# Side-chain edits in a nanobody directed at the RQC P-site tRNA stabilizing factor

The starting design is a nanobody that meets its target, the RQC P-site tRNA stabilizing factor, through its CDR2 and CDR3 loops.

Target sequence: MRLDKYLKVSRLIKRRTVANEACDAGRVMINGRPAKASADIKPGDSITISFGNREVKVEVLSVQETVRKEEAKEMFRYL

Starting nanobody: QVQLQESGGGLVQAGGSLRLTCALSERLSSGTTFGWFRQPPGKEREFVASLFERISLIHYTDSVKGRFTISRDNAENTLYLQMNSLKTEDTAVYYCAAGTSILATEREDFDYWGQGTQVTVSS

Structure prediction before any mutation:
Amino acid sequence: MRLDKYLKVSRLIKRRTVANEACDAGRVMINGRPAKASADIKPGDSITISFGNREVKVEVLSVQETVRKEEAKEMFRYL
Amino acid sequence: QVQLQESGGGLVQAGGSLRLTCALSERLSSGTTFGWFRQPPGKEREFVASLFERISLIHYTDSVKGRFTISRDNAENTLYLQMNSLKTEDTAVYYCAAGTSILATEREDFDYWGQGTQVTVSS
């Protein structure tokens, strides 16, 4: 699944344009490497999102094209 | 399902201060984003402030920066909005909200809402 779509479906960054902007600014990493919005995401990957001098890290648990909002929080876990 | 209850609204003179409280009926994870919105008379609900719990990431709308402070007390399971230097244009119904999106600044980004508390700022 595309990284930007994963961020949207998981509701980590719900608006795809905001997710794309974060990727283009180099603020999103997959497994410690900067990632484009089009990068492929799979279960077991780690995602790091930077917010200035702060960051959020998650592990991808599942990848699904369509989920209900209450299921979205089960797609990842915070590290 | 979590319920949110605002309190602390009322009538206050311009230049005054007011503290809004939002009680949550159950504890939410540290991956929660909390928000405050307001609806001025005859206008749509607009963003005021957000707090993403896990890394204490805070955003404010420009018109309240330096005057309003969002904060949280995990022990009491409450969210606060401290409002200082109040202006007549701050008159609105204030709503607290909760959701799971990190960069939440729009009404649609939040899943749970309180019923609102009236704040009236008189000149």

Residues are numbered sequentially along each chain, without an antibody numbering scheme. In CDR2, the binder's Phe52, Ile55 and Leu57 cover a surface formed by target Phe51, Val56 and Tyr78, while the binder's Arg54 reaches the target's C-terminus. In CDR3, Ile102 and Leu103 lie among target Leu12, Ile13, Val18, Phe51 and Val56, and acidic residues further along the loop approach the target's basic Lys14, Arg15 and Lys69.

All structures and effects on binding described here come from computation, not experiment. Each variant is compared with the working design, the best obtained up to that point.

## Thr105Ser

Thr105Ser is predicted to be neutral for binding. Serine keeps this CDR3 position's hydrogen bond to target Arg15, so threonine's methyl group appears dispensable. The binder's Asp111 gains a salt bridge to target Lys69 without evident benefit, and threonine stays.

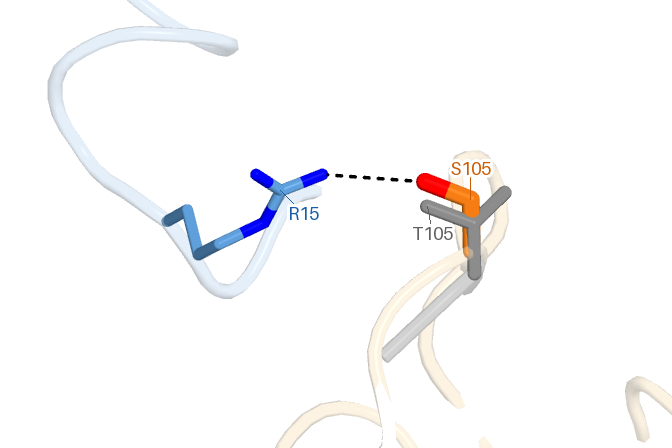
Thr105Ser beside target Arg15, with the old side chain in gray, the new in orange and target residues in blue. Dashes in these pictures mark polar contacts in a single prediction; a bond that most other predictions lack is treated as absent in the text.

## Leu57Asp/Ile102Val

With Leu57Asp/Ile102Val in place, the target is predicted to be engaged better than by the starting design. Asp57 rests on target Phe51, as leucine did. Val102 keeps the main-chain hydrogen bond to target Leu12 and the packing on Leu12 and Phe51, but exchanges Val56 for Ile13. The binder's Phe52 also reaches Phe51. The shorter valine may let the loops settle more closely, although neither edit can be credited alone. Both enter the working design.

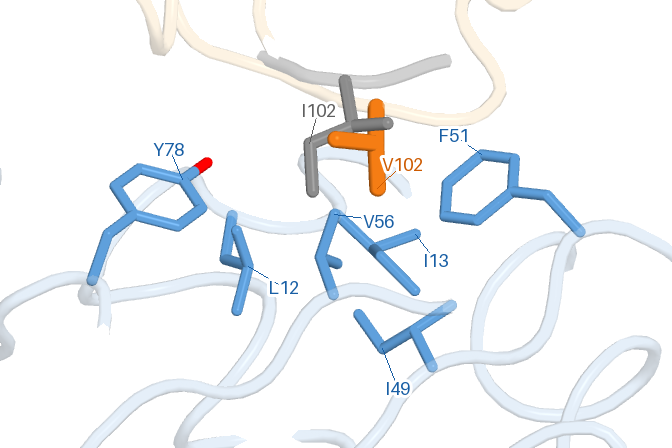
Ile102Val among target Leu12, Ile13, Ile49, Phe51, Val56 and Tyr78.

## Asp57Leu/Ser101Ala

If Asp57Leu/Ser101Ala were made, binding would be expected to suffer severely. The restored leucine still touches target Phe51. Ala101 replaces serine's hydrogen bond to the backbone of target Arg11 with a main-chain bond and packs against Lys14. Two contacts gained in the previous variant disappear: binder Phe52 with target Phe51, and binder Val102 with target Ile13. The loss cannot be assigned to either edit, and both are dropped.

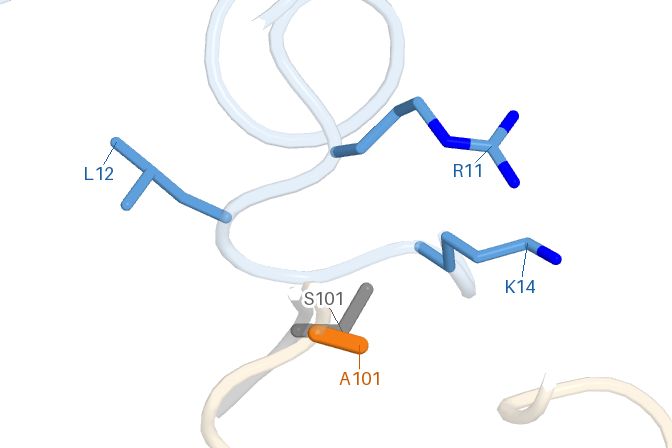
Ser101Ala beside target Arg11, Leu12 and Lys14.

## Gly31Val

Gly31Val, in CDR1, lowers predicted binding. Glycine only grazes target Tyr78, and valine finds no stable partner. The binder's Ser30 meets target Lys73, but its Arg54 loses a hydrogen bond to the backbone of target Leu79. A branched residue may alter CDR1 enough to disturb the neighbouring CDR2, and glycine is retained.

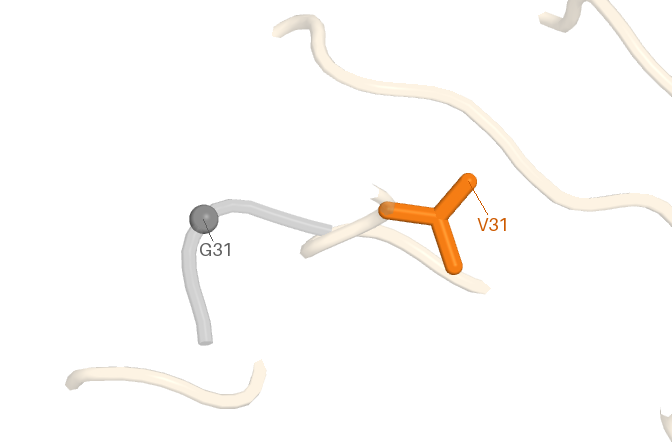
Gly31Val, with the old binder laid onto the new pose and no target residue near enough to be drawn.

## Phe52Trp

Phe52Trp is computed to weaken binding greatly. Tryptophan touches the same target residues as phenylalanine, namely Phe51, Val56 and Tyr78, yet the bond from binder Arg54 to target Leu79 is again lost. The larger ring probably fits this site only by displacing its neighbours. Phenylalanine remains.

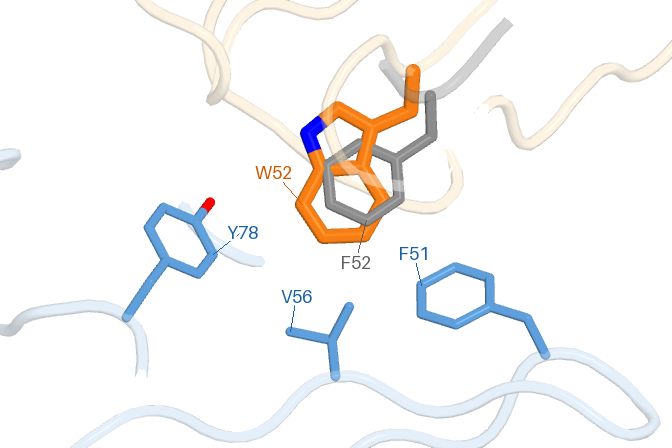
Phe52Trp against target Phe51, Val56 and Tyr78.

## Leu103Val

Leu103Val is predicted to be unfavorable for binding. Leucine spans target Val18 and Phe51, whereas valine touches Ile13 and Val18 and falls short of Phe51. The binder's Phe52 and Asp57 also lose that ring. Position 103 seems to need more reach than valine offers, and the edit is not kept.

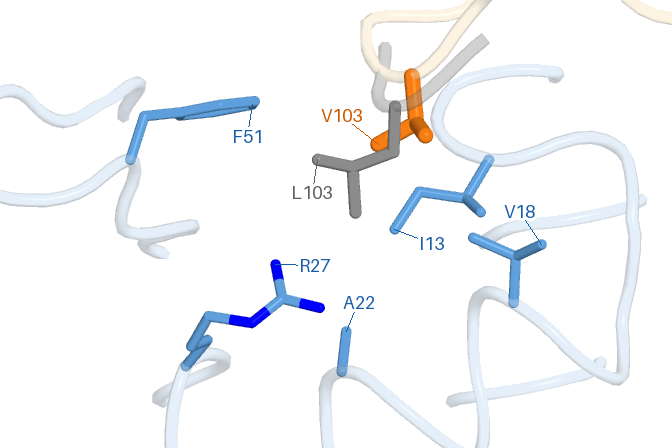
Leu103Val among target Ile13, Val18, Ala22, Arg27 and Phe51.

## Ser56Gln/Ser101Tyr

With Ser56Gln/Ser101Tyr in place, modelled binding is far poorer than for the working design. Gln56 makes a main-chain hydrogen bond to target Arg54, which serine only brushed. Tyr101 hydrogen-bonds to target Arg11 and lies along the loop from Arg11 to Lys14. However, binder Asp109 stops packing on target Arg15, and binder Asp111 loses a salt bridge to Lys14. The ring may crowd the acidic part of CDR3, but a cost from glutamine cannot be excluded. Both serines stay.

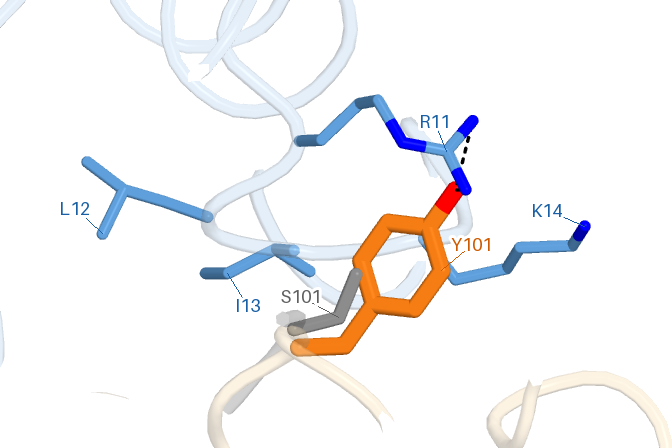
Ser101Tyr along target Arg11, Leu12, Ile13 and Lys14.

## Leu103Gly

If Leu103Gly were made, binding would probably be badly compromised. Glycine gives up target Val18 and scarcely meets Phe51. The binder's Phe52 and Asp57 lose Phe51 too, and its Val102 loses Ile13. The penalty exceeds that of valine, suggesting that this side chain both fills a hydrophobic space and supports the surrounding contacts. The edit is discarded.

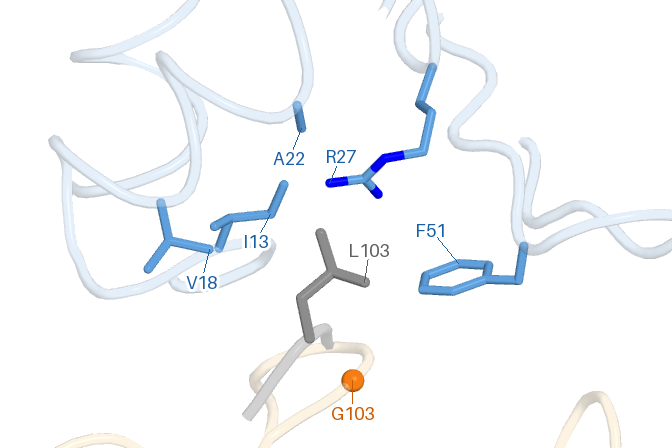
Leu103Gly with target Ile13, Val18, Ala22, Arg27 and Phe51.

## Arg54Val

Arg54Val brings a large fall in predicted affinity. The binder's arginine lies against target Tyr78 and hydrogen-bonds to the backbone of Leu79, while valine makes only glancing contact with Val56 and Tyr78. A long side chain with a donor at its tip appears to suit this end of the target, and arginine is kept.

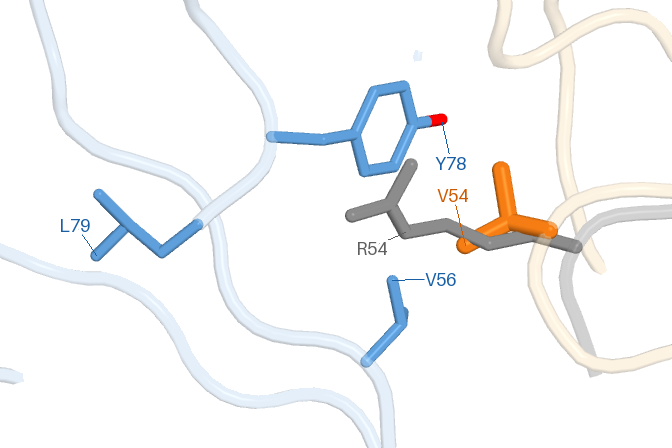
The binder's Arg54Val near target Val56, Tyr78 and Leu79.

## Glu106Arg

Glu106Arg leaves computed binding essentially unchanged. Both side chains pack on target Arg15, although arginine places a like charge beside it. Glutamate forms no salt bridge there in the working design, which may explain why reversing the charge matters so little. Glutamate stays.

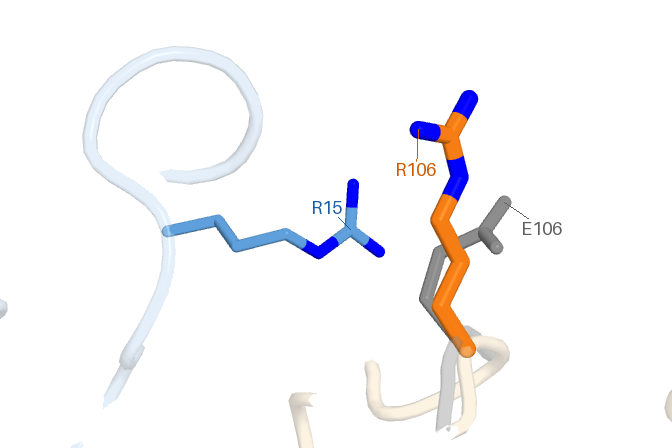
Glu106Arg beside target Arg15.

## Asp57His

Asp57His is expected to be neutral for binding. Histidine rests on target Phe51 just as aspartate does, so a negative charge does not seem essential here. The working design keeps aspartate.

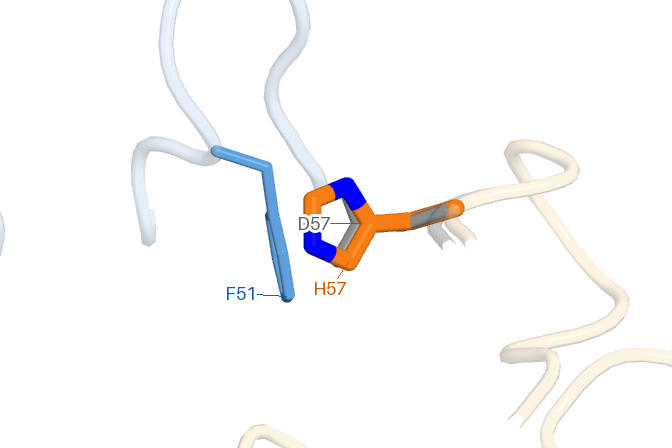
Asp57His against target Phe51.

## Ser101Gly

With Ser101Gly in place, the target is predicted to be engaged about as well as by the working design. Serine's bond to the backbone of target Arg11 is lost, as is some packing by binder Phe52 and Val102. The main chains of binder Thr100 and Asp109 bond to target Lys14 in place of Glu108, and binder Leu103 reaches Ile13. These rearrangements may compensate for the missing hydroxyl. Serine is retained.

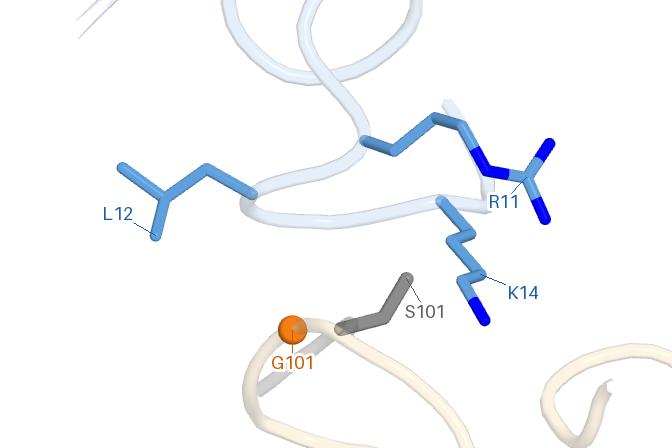
Ser101Gly near target Arg11, Leu12 and Lys14.

## Val102Thr

If Val102Thr were made, binding would be expected to weaken. Threonine preserves the main-chain bond to target Leu12, adds another hydrogen bond to that backbone and still touches Phe51, but it no longer packs on Leu12 or Ile13. Since the two side chains are similar in shape, the likely cost is a hydroxyl in a nonpolar site. Valine stays.

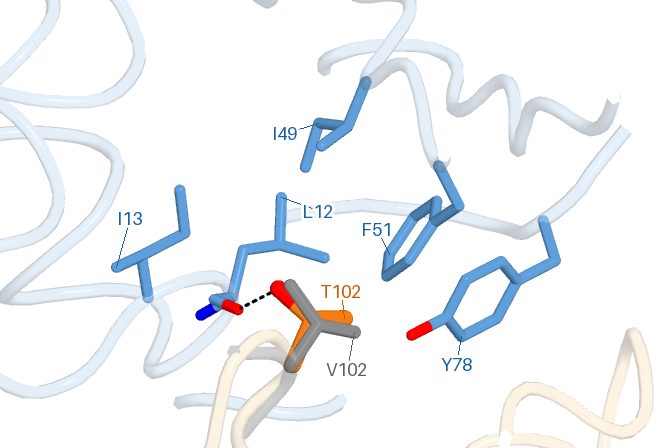
Val102Thr among target Leu12, Ile13, Ile49, Phe51 and Tyr78.

## Leu103Tyr

Leu103Tyr raises predicted affinity. Tyrosine keeps leucine's contacts with target Val18 and Phe51, extends to Ile13, Ala22 and Ile49, and hydrogen-bonds to Arg27 and the backbone of Ser50. The binder's Val102 also gains target Ile49. Taken with the valine and glycine variants, this suggests a deep pocket that rewards filling and offers polar partners for a hydroxyl. Tyr103 joins the working design.

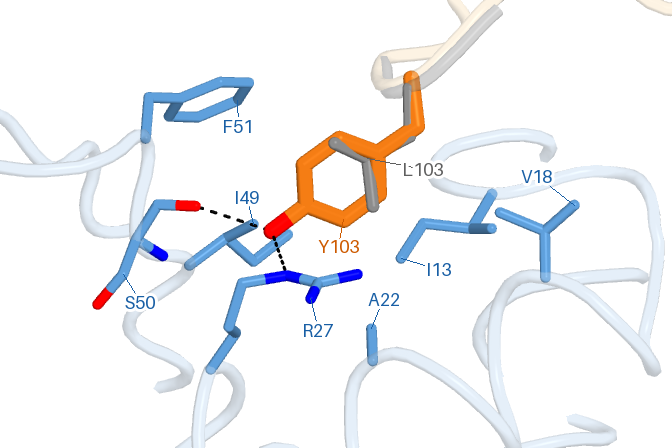
Leu103Tyr among target Ile13, Val18, Ala22, Arg27, Ile49, Ser50 and Phe51.

## Asp109Tyr/Asp111Trp

Asp109Tyr/Asp111Trp is predicted to impair binding severely, and the complex cannot be modelled reliably. In the working design, Asp109 forms a salt bridge with target Arg15, while Asp111 pairs with Arg11 and Lys14 and packs on Lys69. Lost charge, added bulk or both could be responsible, but no new contacts can be interpreted. Neither edit is kept.

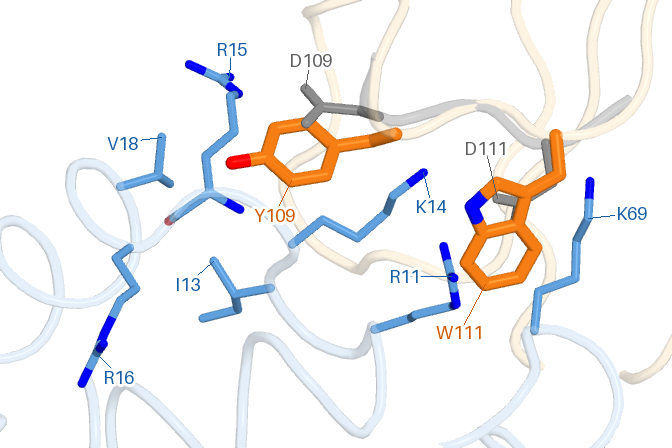
Asp109Tyr/Asp111Trp laid onto the earlier design's pose, near target Arg11, Lys14, Arg15 and Lys69.

## Asp111Leu

Asp111Leu is computed to be favorable for binding. Leucine gives up the salt bridges to target Arg11 and Lys14 and packs on Arg11 and Lys69, presumably along their aliphatic stems. The binder's Glu108 takes over the pairing with Lys14 and bonds through its main chain to Arg11, while its Thr100 meets target Lys73. The charge at 111 thus appears dispensable, making its removal an unlikely sole cause of the preceding result. Leu111 is carried forward.

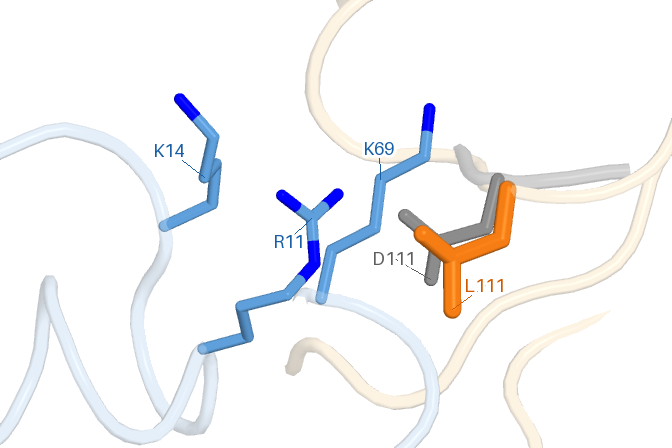
Asp111Leu beside target Arg11, Lys14 and Lys69.

## What the target wants from a binder

The best design carries Leu57Asp/Ile102Val/Leu103Tyr/Asp111Leu. Its interface is modelled with confidence, and it is predicted to bind far better than the starting nanobody.

Final nanobody: QVQLQESGGGLVQAGGSLRLTCALSERLSSGTTFGWFRQPPGKEREFVASLFERISDIHYTDSVKGRFTISRDNAENTLYLQMNSLKTEDTAVYYCAAGTSVYATEREDFLYWGQGTQVTVSS

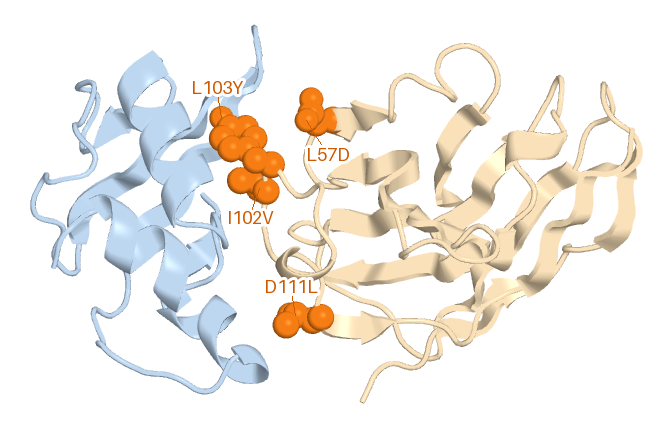
The final complex, with the target in pale blue, the binder in pale orange and side chains that differ from the start as orange spheres.

The predictions favor a closely fitted hydrophobic core around target Phe51. Binder position 103 does best with tyrosine, which fills the neighbouring pocket and bonds to target Arg27 and Ser50. Position 102 suits a compact nonpolar residue, with its main chain paired to target Leu12. In CDR2, the models prefer phenylalanine at 52 and arginine at 54, the latter reaching target Tyr78 and Leu79.

Along the target's basic loop, the best model uses binder Glu108 and Asp109 for salt bridges to Lys14 and Arg15, although neither is edited alone, and it favors leucine over aspartate at 111. Binder positions 57, 101, 105 and 106 each tolerate the single substitution examined, even though Asp57 pairs with target Arg54 in the final model.

The predictions argue against shortening binder residues 54 or 103, enlarging 52, making 102 polar, placing valine at 31, or installing large aromatics at 109 and 111 together.